The target is ribosome hibernation protein YhbH from Flavobacteriaceae.

Target sequence: MQIIYEYHDVSASSSLEAIAKDKLESLQKKFNFVHRADVFFKVQNRTDDKEQICDIRLSLPGPRIFASTHAETFEAAIAETIRDLEIQLNKTKDKMGAR

Starting antibody Fv, with heavy (HC) and light (LC) chains each numbered sequentially: VH: EVQLVQSGAEVKKPGSSVKVSCKASGGSIRNLDISWVRQAPGQGLEWMGVILIKHEFTNYAQKFQGRVTITADESTSTAYMELSSLRSEDTAVYYCARATLRKKKGLAMDYWGQGTLVTVSS VL: NFMLTQPHSVSESPGKTVTISCTRSSGSIGKYSVQWYQQRPGSAPTTVIYDFNKRPSGVPDRFSGSIDSSSNSASLTISGLKTEDEADYYCQSGDDNAVAAVFGGGTKLTVL

Backbone model:
């Protein structure tokens, strides 16, 4: 699977990329029709909340899917975003195999 | 302060398509996400879809999947919503709004455009 | 899929307080952000509450929002009612897909 990383007001991090890559490769083993992920790492300093954001767009046959998580850590944001994508991928797989 | 200005009212025949524009004044649309919402006469608000412009991603309500296309042109700071295979029940006011992804799951909308009346009649 | 249910109409006298409910049919109300929109006749909606209880700049503090997990509902409360508050009010929330929105059916507020 091709994985592209983007950073917005965040320094690039090989440790974050390793965590995301590991989870995305595990996701692809379950959903082998996913061929690309675009991973966005962002921070948001609105009001008194400091939020670390992981957005992921997955490319697959048919429409792309997307999930976004704001969390206290990037590690938690990655984990929840991957979980949300898995829910969407299960629905996509059901439509493809509806017999 | 961004203002969203929509194209003028349209009268369409059943079976045709309509493309409504939503121009951002006072800034670039690149850093915006745009949601589309319609309202039939005497009815409530109905979400149609969203474009996340920087993410190059669109999502549509299931009811409109296959008939709606939402696009953006950064060079003109304009988003578009196209609805095809029009029927009389598509007669409505169509709004664009800035969409913002929230900390809890969901989209918040603000900076609503003035609305565009589309009338579908035979 | 889920629904947001609002009362069709509510009414109250100027100076009093009104509460408009918004009940979610499935999924926990507090898991998904809740917005409230005001729409006067012939006008575009405006946002009066976002993220359950936050007010955009320019919205008076007599508008407040809350949630109640036991009834799985959100509420918009308007205190010190003014005749200009007469409008339709819509709640709106999301689902597990962060880039989706669902509106409630709307509530007509009459100020008598």
């Amino acid at each position: 699977m091709q994985i592209i990383y983007e950073y917005h007001d965040v320094s690039a991090s090989s440790s974050l990329e390793a965590i995301a890559k590991d989870k995305l490769e595990s996701l692809q083993k379950k959903f082998n029709f996913v061929h690309r992920a675009d991973v966005f790492f962002k921070v948001q300093n609105r009001t008194d909340d400091k939020e670390q954001i992981c957005d992921i767009r997955l490319s697959l046959p048919g429409p792309r899917i997307f999930a976004s998580t704001h969390a206290e850590t990037f590690e938690a944001a990655i984990a929840e975003t991957i979980r949300d994508l898995e829910i969407q991928l299960n629905k996509t797989k059901d439509k493809m195999g509806a017999r | 302060e961004v203002q969203l200005v929509q194209s003028g009212a349209e009268v369409k025949k059943p079976g045709s398509s309509v493309k409504v524009s939503c121009k951002a004044s006072g800034g670039s649309i690149r850093n915006l996400d745009i949601s589309w919402v319609r309202q039939a006469p005497g009815q409530g608000l109905e979400w149609m879809g969203v474009i996340l412009i920087k993410h190059e991603f669109t999502n549509y309500a299931q009811k409109f999947q296959g008939r709606v296309t939402i696009t953006a042109d950064e060079s003109t700071s304009t988003a578009y919503m196209e609805l095809s295979s029009l029927r009389s029940e598509d007669t409505a006011v169509y709004y664009c709004a800035r969409a913002t992804l929230r900390k809890k799951k969901g989209l918040a909308m603000d900076y609503w455009g003035q609305g565009t009346l589309v009338t579908v009649s035979s | 899929n889920f629904m947001l249910t609002q009362p069709h109409s509510v009414s109250e006298s100027p100076g009093k307080t009104v509460t408009i409910s918004c009940t979610r049919s499935s999924g926990s109300i507090g898991k998904y952000s809740v917005q409230w929109y005001q729409q006067r006749p012939g006008s575009a909606p405006t946002t009066v509450i976002y993220d359950f209880n936050k007010r955009p700049s320019g919205v008076p503090d007599r508008f407040s929002g809350s949630i109640d997990s036991s009834s799985n509902s959100a509420s918009l409360t308007i205190s010190g009612l003014k005749t200009e508050d007469e409008a339709d009010y819509y709640c709106q929330s999301g689902d597990d897909n962060a880039v989706a929105a669902v509106f409630g059916g709307g509530t007509k507020l009459t100020v008598l």

All structures and binding effects described here are computed, not measured.

Making HC H55F and E56Y in the binder is predicted to weaken binding greatly. In the starting design, our initial baseline, HC His55 rests against target Phe40 and Phe66 and hydrogen-bonds to target Asp55, while HC Glu56 has a backbone hydrogen bond to target Arg64. Phenylalanine cannot supply histidine's side-chain bond, which may matter, but the variant cannot be placed reliably enough to check.

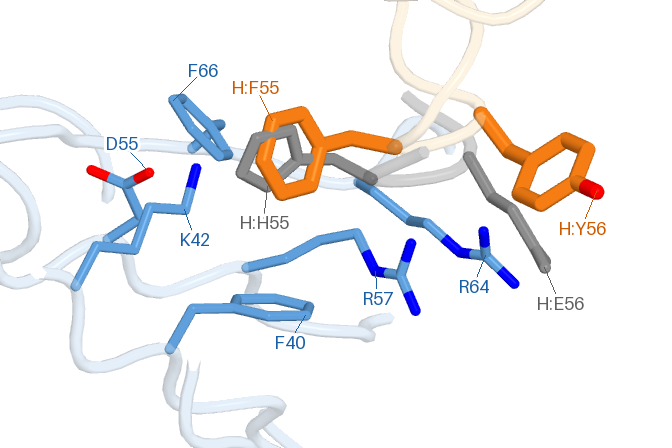
HC H55F and E56Y near target Phe40, Asp55, Arg64 and Phe66, with old side chains gray, new ones orange and target residues blue. Throughout, dashed lines are the polar contacts of just the one model drawn; the text goes by what most predictions agree on, which may be fewer bonds.

The variant with HC L52T and K103S is predicted to bind far less strongly than the baseline. HC Leu52 lies against target Phe66, a contact the smaller threonine loses. HC Ser103 still touches target His70 but gives up lysine's salt bridge to target Glu51. Either loss could be responsible.

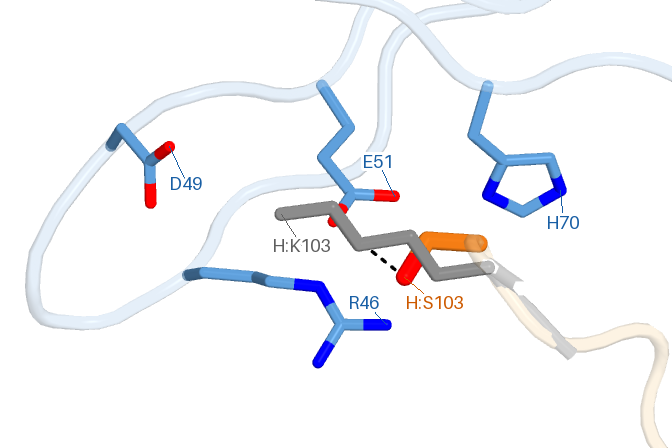
HC K103S with target Arg46, Asp49, Glu51 and His70.

With HC E56I and R102E, the modelled complex seems about as tightly bound as before. HC Ile56 keeps the backbone bond to target Arg64 and adds one to Arg57. HC Glu102 turns a like-charge pairing with target Arg46 into a salt bridge, and LC Tyr50 also meets that arginine. These attractive-looking contacts bring no clear gain, so the baseline stays.

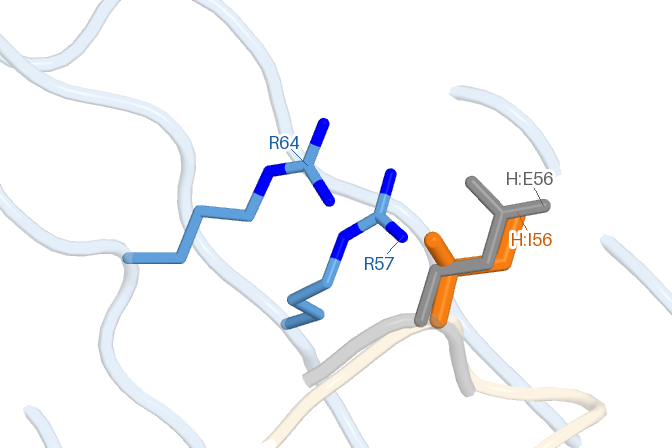
HC E56I beside target Arg57 and Arg64.

LC D96Y on its own is expected to weaken binding sharply. LC Asp96, in CDR-L3, has no stable contact with the target, and the variant has no dependable pose. The contacts therefore do not explain the drop, and the starting design remains the baseline.

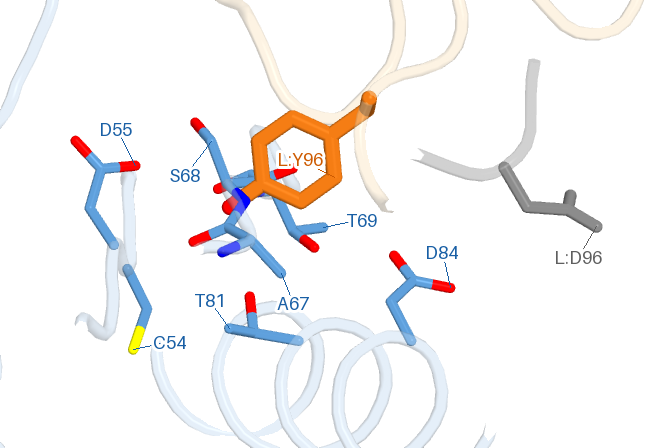
LC D96Y laid onto the earlier design's pose, near target Ser68, Thr69, Thr81 and Asp84.

The variant carrying HC K54Y and LC V99T is computed to bind more strongly and becomes the baseline. In CDR-H2, HC Lys54 only grazes target His8, whereas tyrosine hydrogen-bonds to target Glu6 and lies against Phe40. A ring tipped with a hydroxyl suits this mixture of aromatic and acidic strand residues. LC Thr99 touches target Phe66 just as valine does. The tyrosine is the likelier contributor, though the pair does not separate their effects.

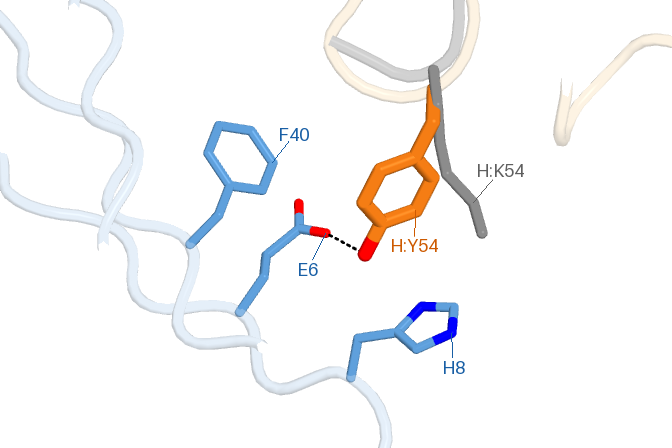
HC K54Y with target Glu6, His8 and Phe40.

With HC L52F, E56H and L101Y, the predicted complex seems much more loosely bound. In the baseline, both leucines press on target Phe66, and HC Glu56 has backbone bonds to target Arg57 and Arg64. Two larger rings might crowd that phenylalanine, but with no trustworthy pose for the variant, this remains a guess.

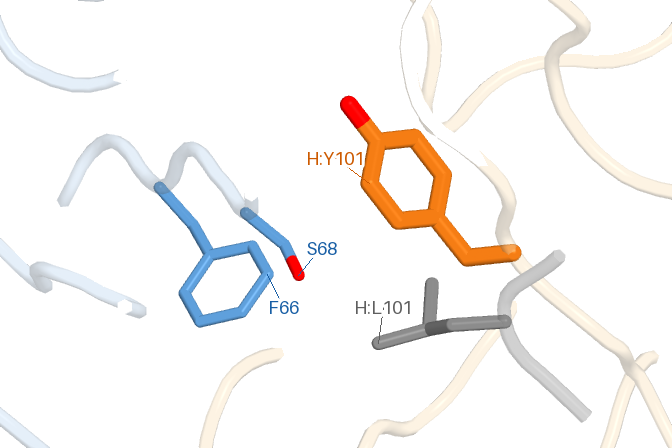
HC L101Y near target Phe66 and Ser68.

Combining HC H55Y and K104P with LC D96Y is predicted to strengthen binding, and all three are carried forward. HC Tyr55 preserves histidine's contacts, including hydrogen bonds to target Lys42 and Asp55, and adds packing against the latter. LC Tyr96 reaches a target helix, touching Ile87 and hydrogen-bonding to Lys91. HC position 104 makes no lasting contact before or after, but neighbouring HC Lys105 gains bonds to target Thr69 and the Ser68 backbone. Some CDR-H2 contacts lapse, including that of HC Tyr54 with target Phe40. Since LC D96Y fares badly in the starting design, its effect appears to depend on the surrounding sequence.

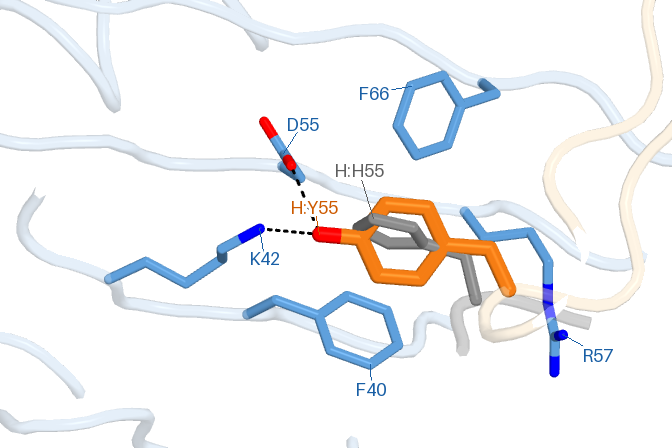
HC H55Y among target Phe40, Lys42, Asp55, Arg57 and Phe66.

The variant with the reversions HC Y55H and LC Y96D is expected to bind less strongly than the new baseline. HC His55 still bonds to target Lys42 and Asp55, but LC Asp96 loses the contacts with target Ile87 and Lys91 and puts a negative charge near Asp84. HC Lys105 also loses its new hydrogen bonds. HC Pro104 remains, so proline alone does not account for the preceding gain.

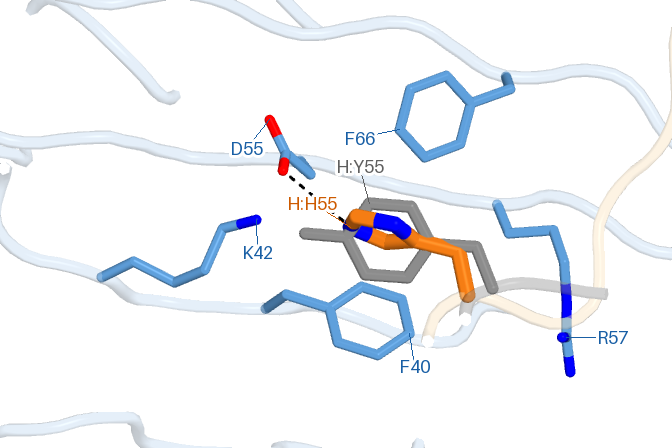
HC Y55H among target Phe40, Lys42, Asp55, Arg57 and Phe66.

With HC Y55F, the modelled complex seems far more loosely bound. This is a clean comparison, because only a hydroxyl is removed. The ring still sits against target Phe40 and Phe66, and the backbone bond to target Arg57 survives, but the hydrogen bonds to target Lys42 and Asp55 vanish. Those charged residues apparently need a polar partner here.

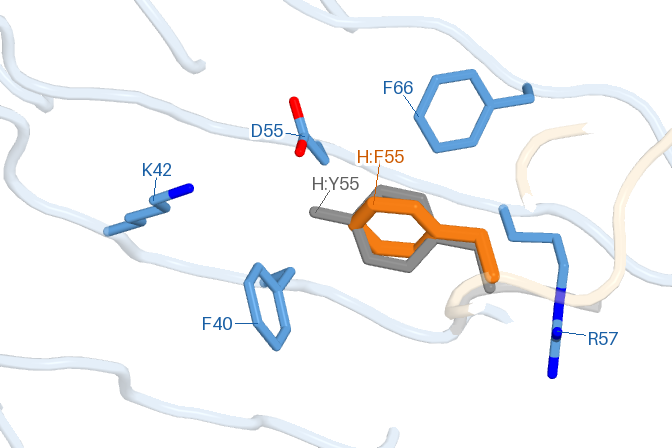
HC Y55F with target Phe40, Lys42, Asp55, Arg57 and Phe66.

HC Y55I, T100Q and L101S together are predicted to weaken binding greatly. HC Ile55 offers nonpolar packing but cannot bond to target Lys42 or Asp55. HC Ser101 trades leucine's contact with target Phe66 for a hydrogen bond to His70, while HC position 100 has no steady partner in either form. The result fits a need for polarity at HC position 55, although the lost leucine may also contribute.

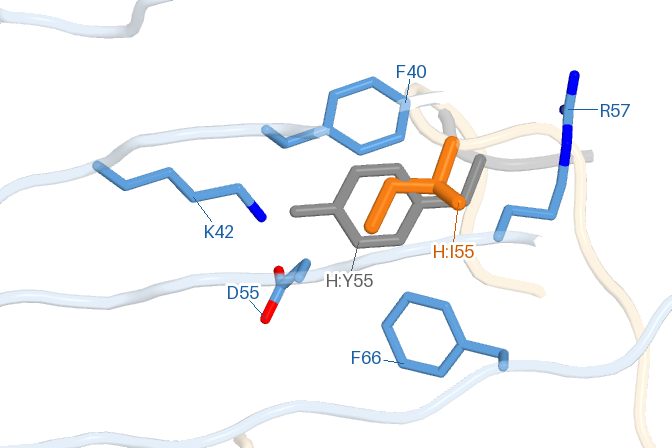
HC Y55I with target Phe40, Lys42, Asp55, Arg57 and Phe66.

The HC Y55L and R102H variant is computed to bind far less strongly than the baseline. HC Leu55 touches target Phe40 and Phe66 but again lacks the bonds to Lys42 and Asp55. HC His102 removes the like-charge pairing with target Arg46 and just brushes His70. Any relief from repulsion seems too small to compensate.

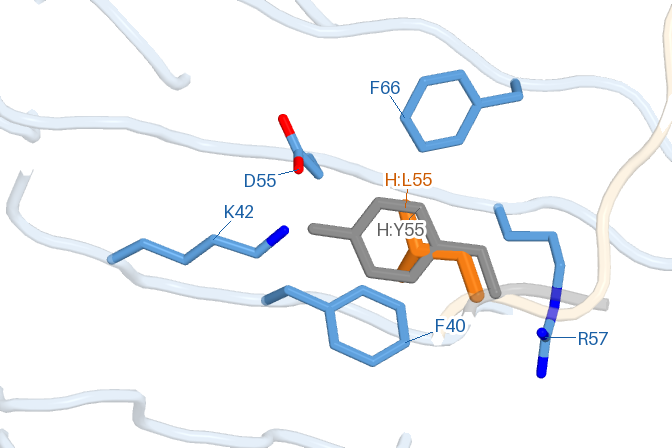
HC Y55L with target Phe40, Lys42, Asp55, Arg57 and Phe66.

With LC Y96F, the predicted complex seems more loosely bound. Phenylalanine keeps the contact with target Ile87 and spreads onto Asp84 and Gln88, but it cannot hydrogen-bond to target Lys91. Broader packing along the helix apparently does not make up for the hydroxyl, so tyrosine stays.

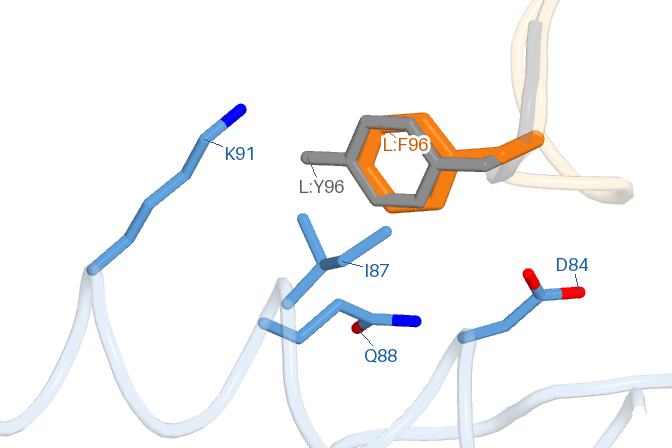
LC Y96F against target Asp84, Ile87, Gln88 and Lys91.

HC D33N, in CDR-H1, is predicted to strengthen binding and joins the baseline. Neither aspartate nor asparagine has a persistent target contact here. Elsewhere, HC Tyr54 regains its packing against target Phe40, and LC Tyr96 adds contact with target Asp84. Removing a charge may help the binding loops settle, but no direct contact explains the gain.

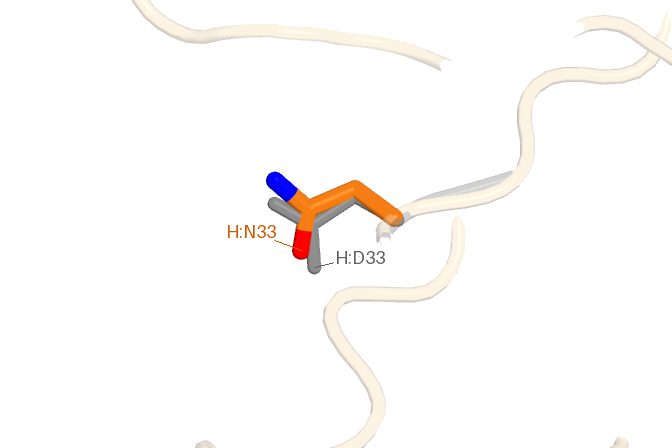
HC D33N, with no target residue close enough to be drawn.

On this updated baseline, the LC Y96F variant is again expected to bind less strongly. The ring retains its contacts with target Asp84 and Ile87 and adds Gln88, while the bond to target Lys91 disappears. Seeing the same outcome in two backgrounds supports a role for that hydrogen bond.

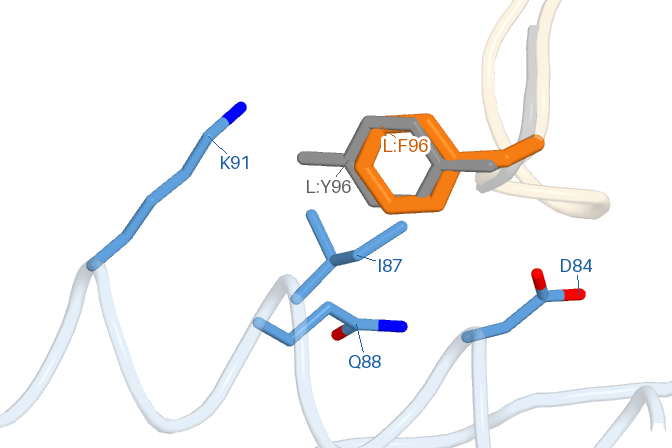
LC Y96F beside target Asp84, Ile87, Gln88 and Lys91.

With LC Y96P, the modelled complex seems much more loosely bound. Proline scarcely reaches target Asp84 and loses both Ile87 and Lys91. LC Asn97 picks up target Gln88, but HC Lys103 stops packing against target Glu51 and Ala71. The penalty exceeds phenylalanine's, plausibly because the aromatic ring goes along with the hydroxyl, and because proline restricts the loop's backbone.

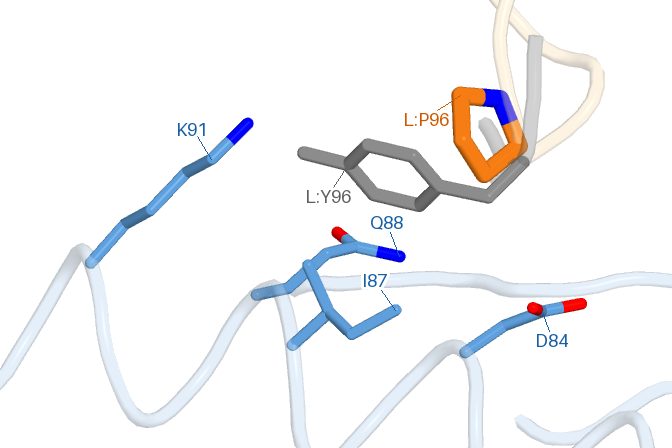
LC Y96P beside target Asp84, Ile87, Gln88 and Lys91.

HC F57V and K105H are together predicted to weaken binding sharply. HC Phe57 covers target Arg64, Ile65 and Phe66, whereas the smaller valine touches target Arg57 and Phe66. HC His105 still hydrogen-bonds to target Asp84 and the Ser68 backbone, but lysine's salt bridges to target Glu80 and Asp84 are gone. A mostly neutral histidine is probably a poorer match for this acidic helix face, though either replacement could drive the loss.

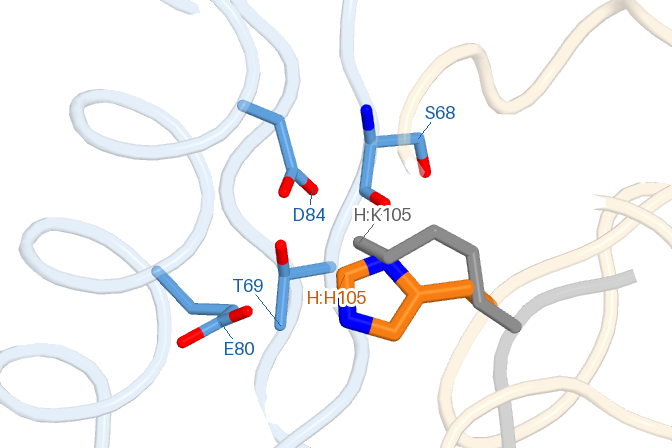
HC K105H with target Ser68, Thr69, Glu80 and Asp84.

The LC A98N variant is computed to bind less strongly than the baseline. LC Ala98 only skims target Ser68, and asparagine gains a hydrogen bond to that residue's backbone. However, HC Lys105 loses its salt bridge to target Glu80, HC Lys103 leaves target Ala71, and the packing of LC Tyr96 shifts from target Asp84 to Lys91. The new bond seems to cost more elsewhere than it returns.

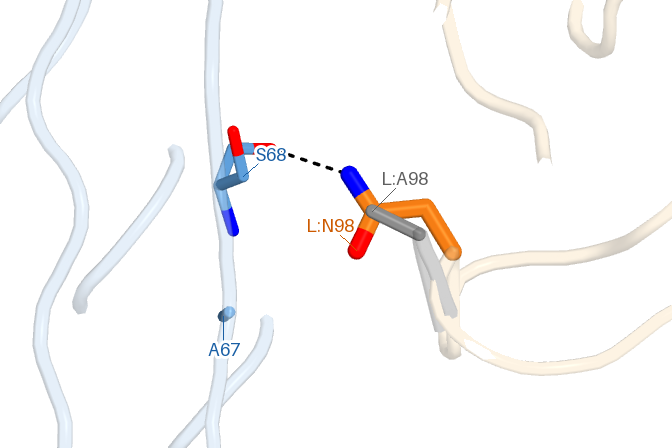
LC A98N near target Ala67 and Ser68.

With HC Y54F and Y55H, the predicted complex seems far more loosely bound. HC Phe54 stays against target Phe40 but loses the bond to Glu6 and the contact with His8. HC His55 keeps the hydrogen bonds to target Lys42 and Asp55, though it no longer packs against the latter, and HC Lys103 and Lys105 lose some contacts too. The pattern suggests that the HC Tyr54 hydroxyl matters, without isolating it.

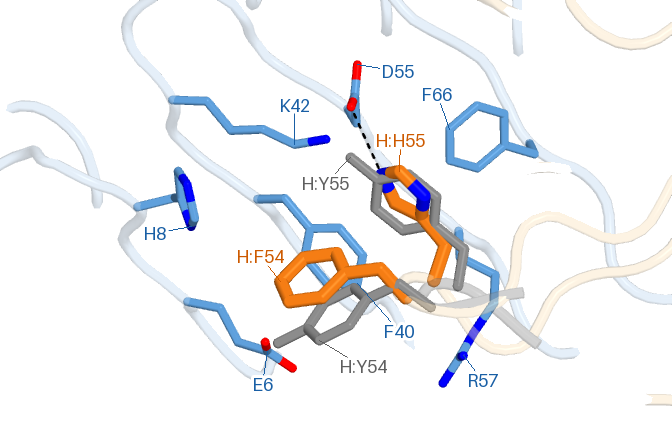
HC Y54F and Y55H with target Glu6, His8, Phe40, Lys42, Asp55 and Phe66.

The best design overall carries HC D33N, K54Y, H55Y and K104P with LC D96Y and V99T. It is predicted to bind far more strongly than the starting design, and its interface is modelled with confidence.

Final sequence: VH: EVQLVQSGAEVKKPGSSVKVSCKASGGSIRNLNISWVRQAPGQGLEWMGVILIYYEFTNYAQKFQGRVTITADESTSTAYMELSSLRSEDTAVYYCARATLRKPKGLAMDYWGQGTLVTVSS VL: NFMLTQPHSVSESPGKTVTISCTRSSGSIGKYSVQWYQQRPGSAPTTVIYDFNKRPSGVPDRFSGSIDSSSNSASLTISGLKTEDEADYYCQSGDYNATAAVFGGGTKLTVL

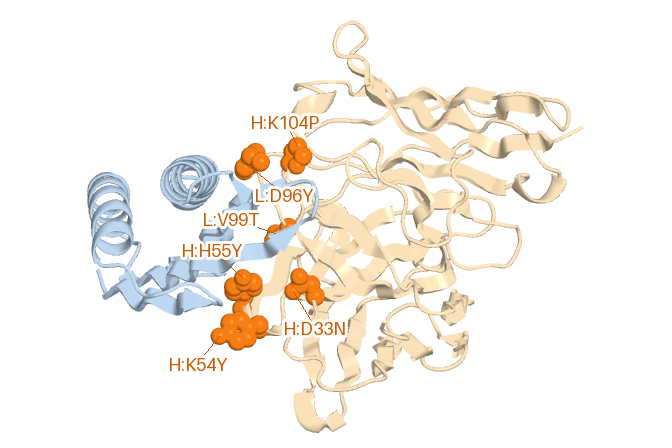
The whole final complex, with the target pale blue, the binder pale orange and side chains that differ from the start as orange spheres.

Against this target, the predictions favor side chains that pack and hydrogen-bond at once. The clearest case is HC position 55, where a ring with a polar group, tyrosine in the best design, lies against target Phe40 and Phe66 while bonding to Lys42 and Asp55. HC Tyr54 appears to do similar work at target Glu6, His8 and Phe40. On the helix, LC Tyr96 is favored beside target Ile87 and Lys91, though only in the company of other replacements.

Variants with several replacements give less direct support for keeping HC Leu52, Phe57 and Leu101 as a hydrophobic cluster around target Phe66. The same holds for the long, positive side chains of HC Lys103, near target Glu51, and HC Lys105, near target Glu80 and Asp84. Away from direct contact, neutral asparagine is preferred to aspartate at HC position 33.

The predictions disfavor purely nonpolar residues at HC position 55, phenylalanine or proline in place of LC Tyr96, asparagine at LC position 98, and probably any marked resizing of the cluster around target Phe66. An added hydrogen bond or salt bridge does not by itself promise stronger predicted binding, so weigh each against what the rest of the interface gives up.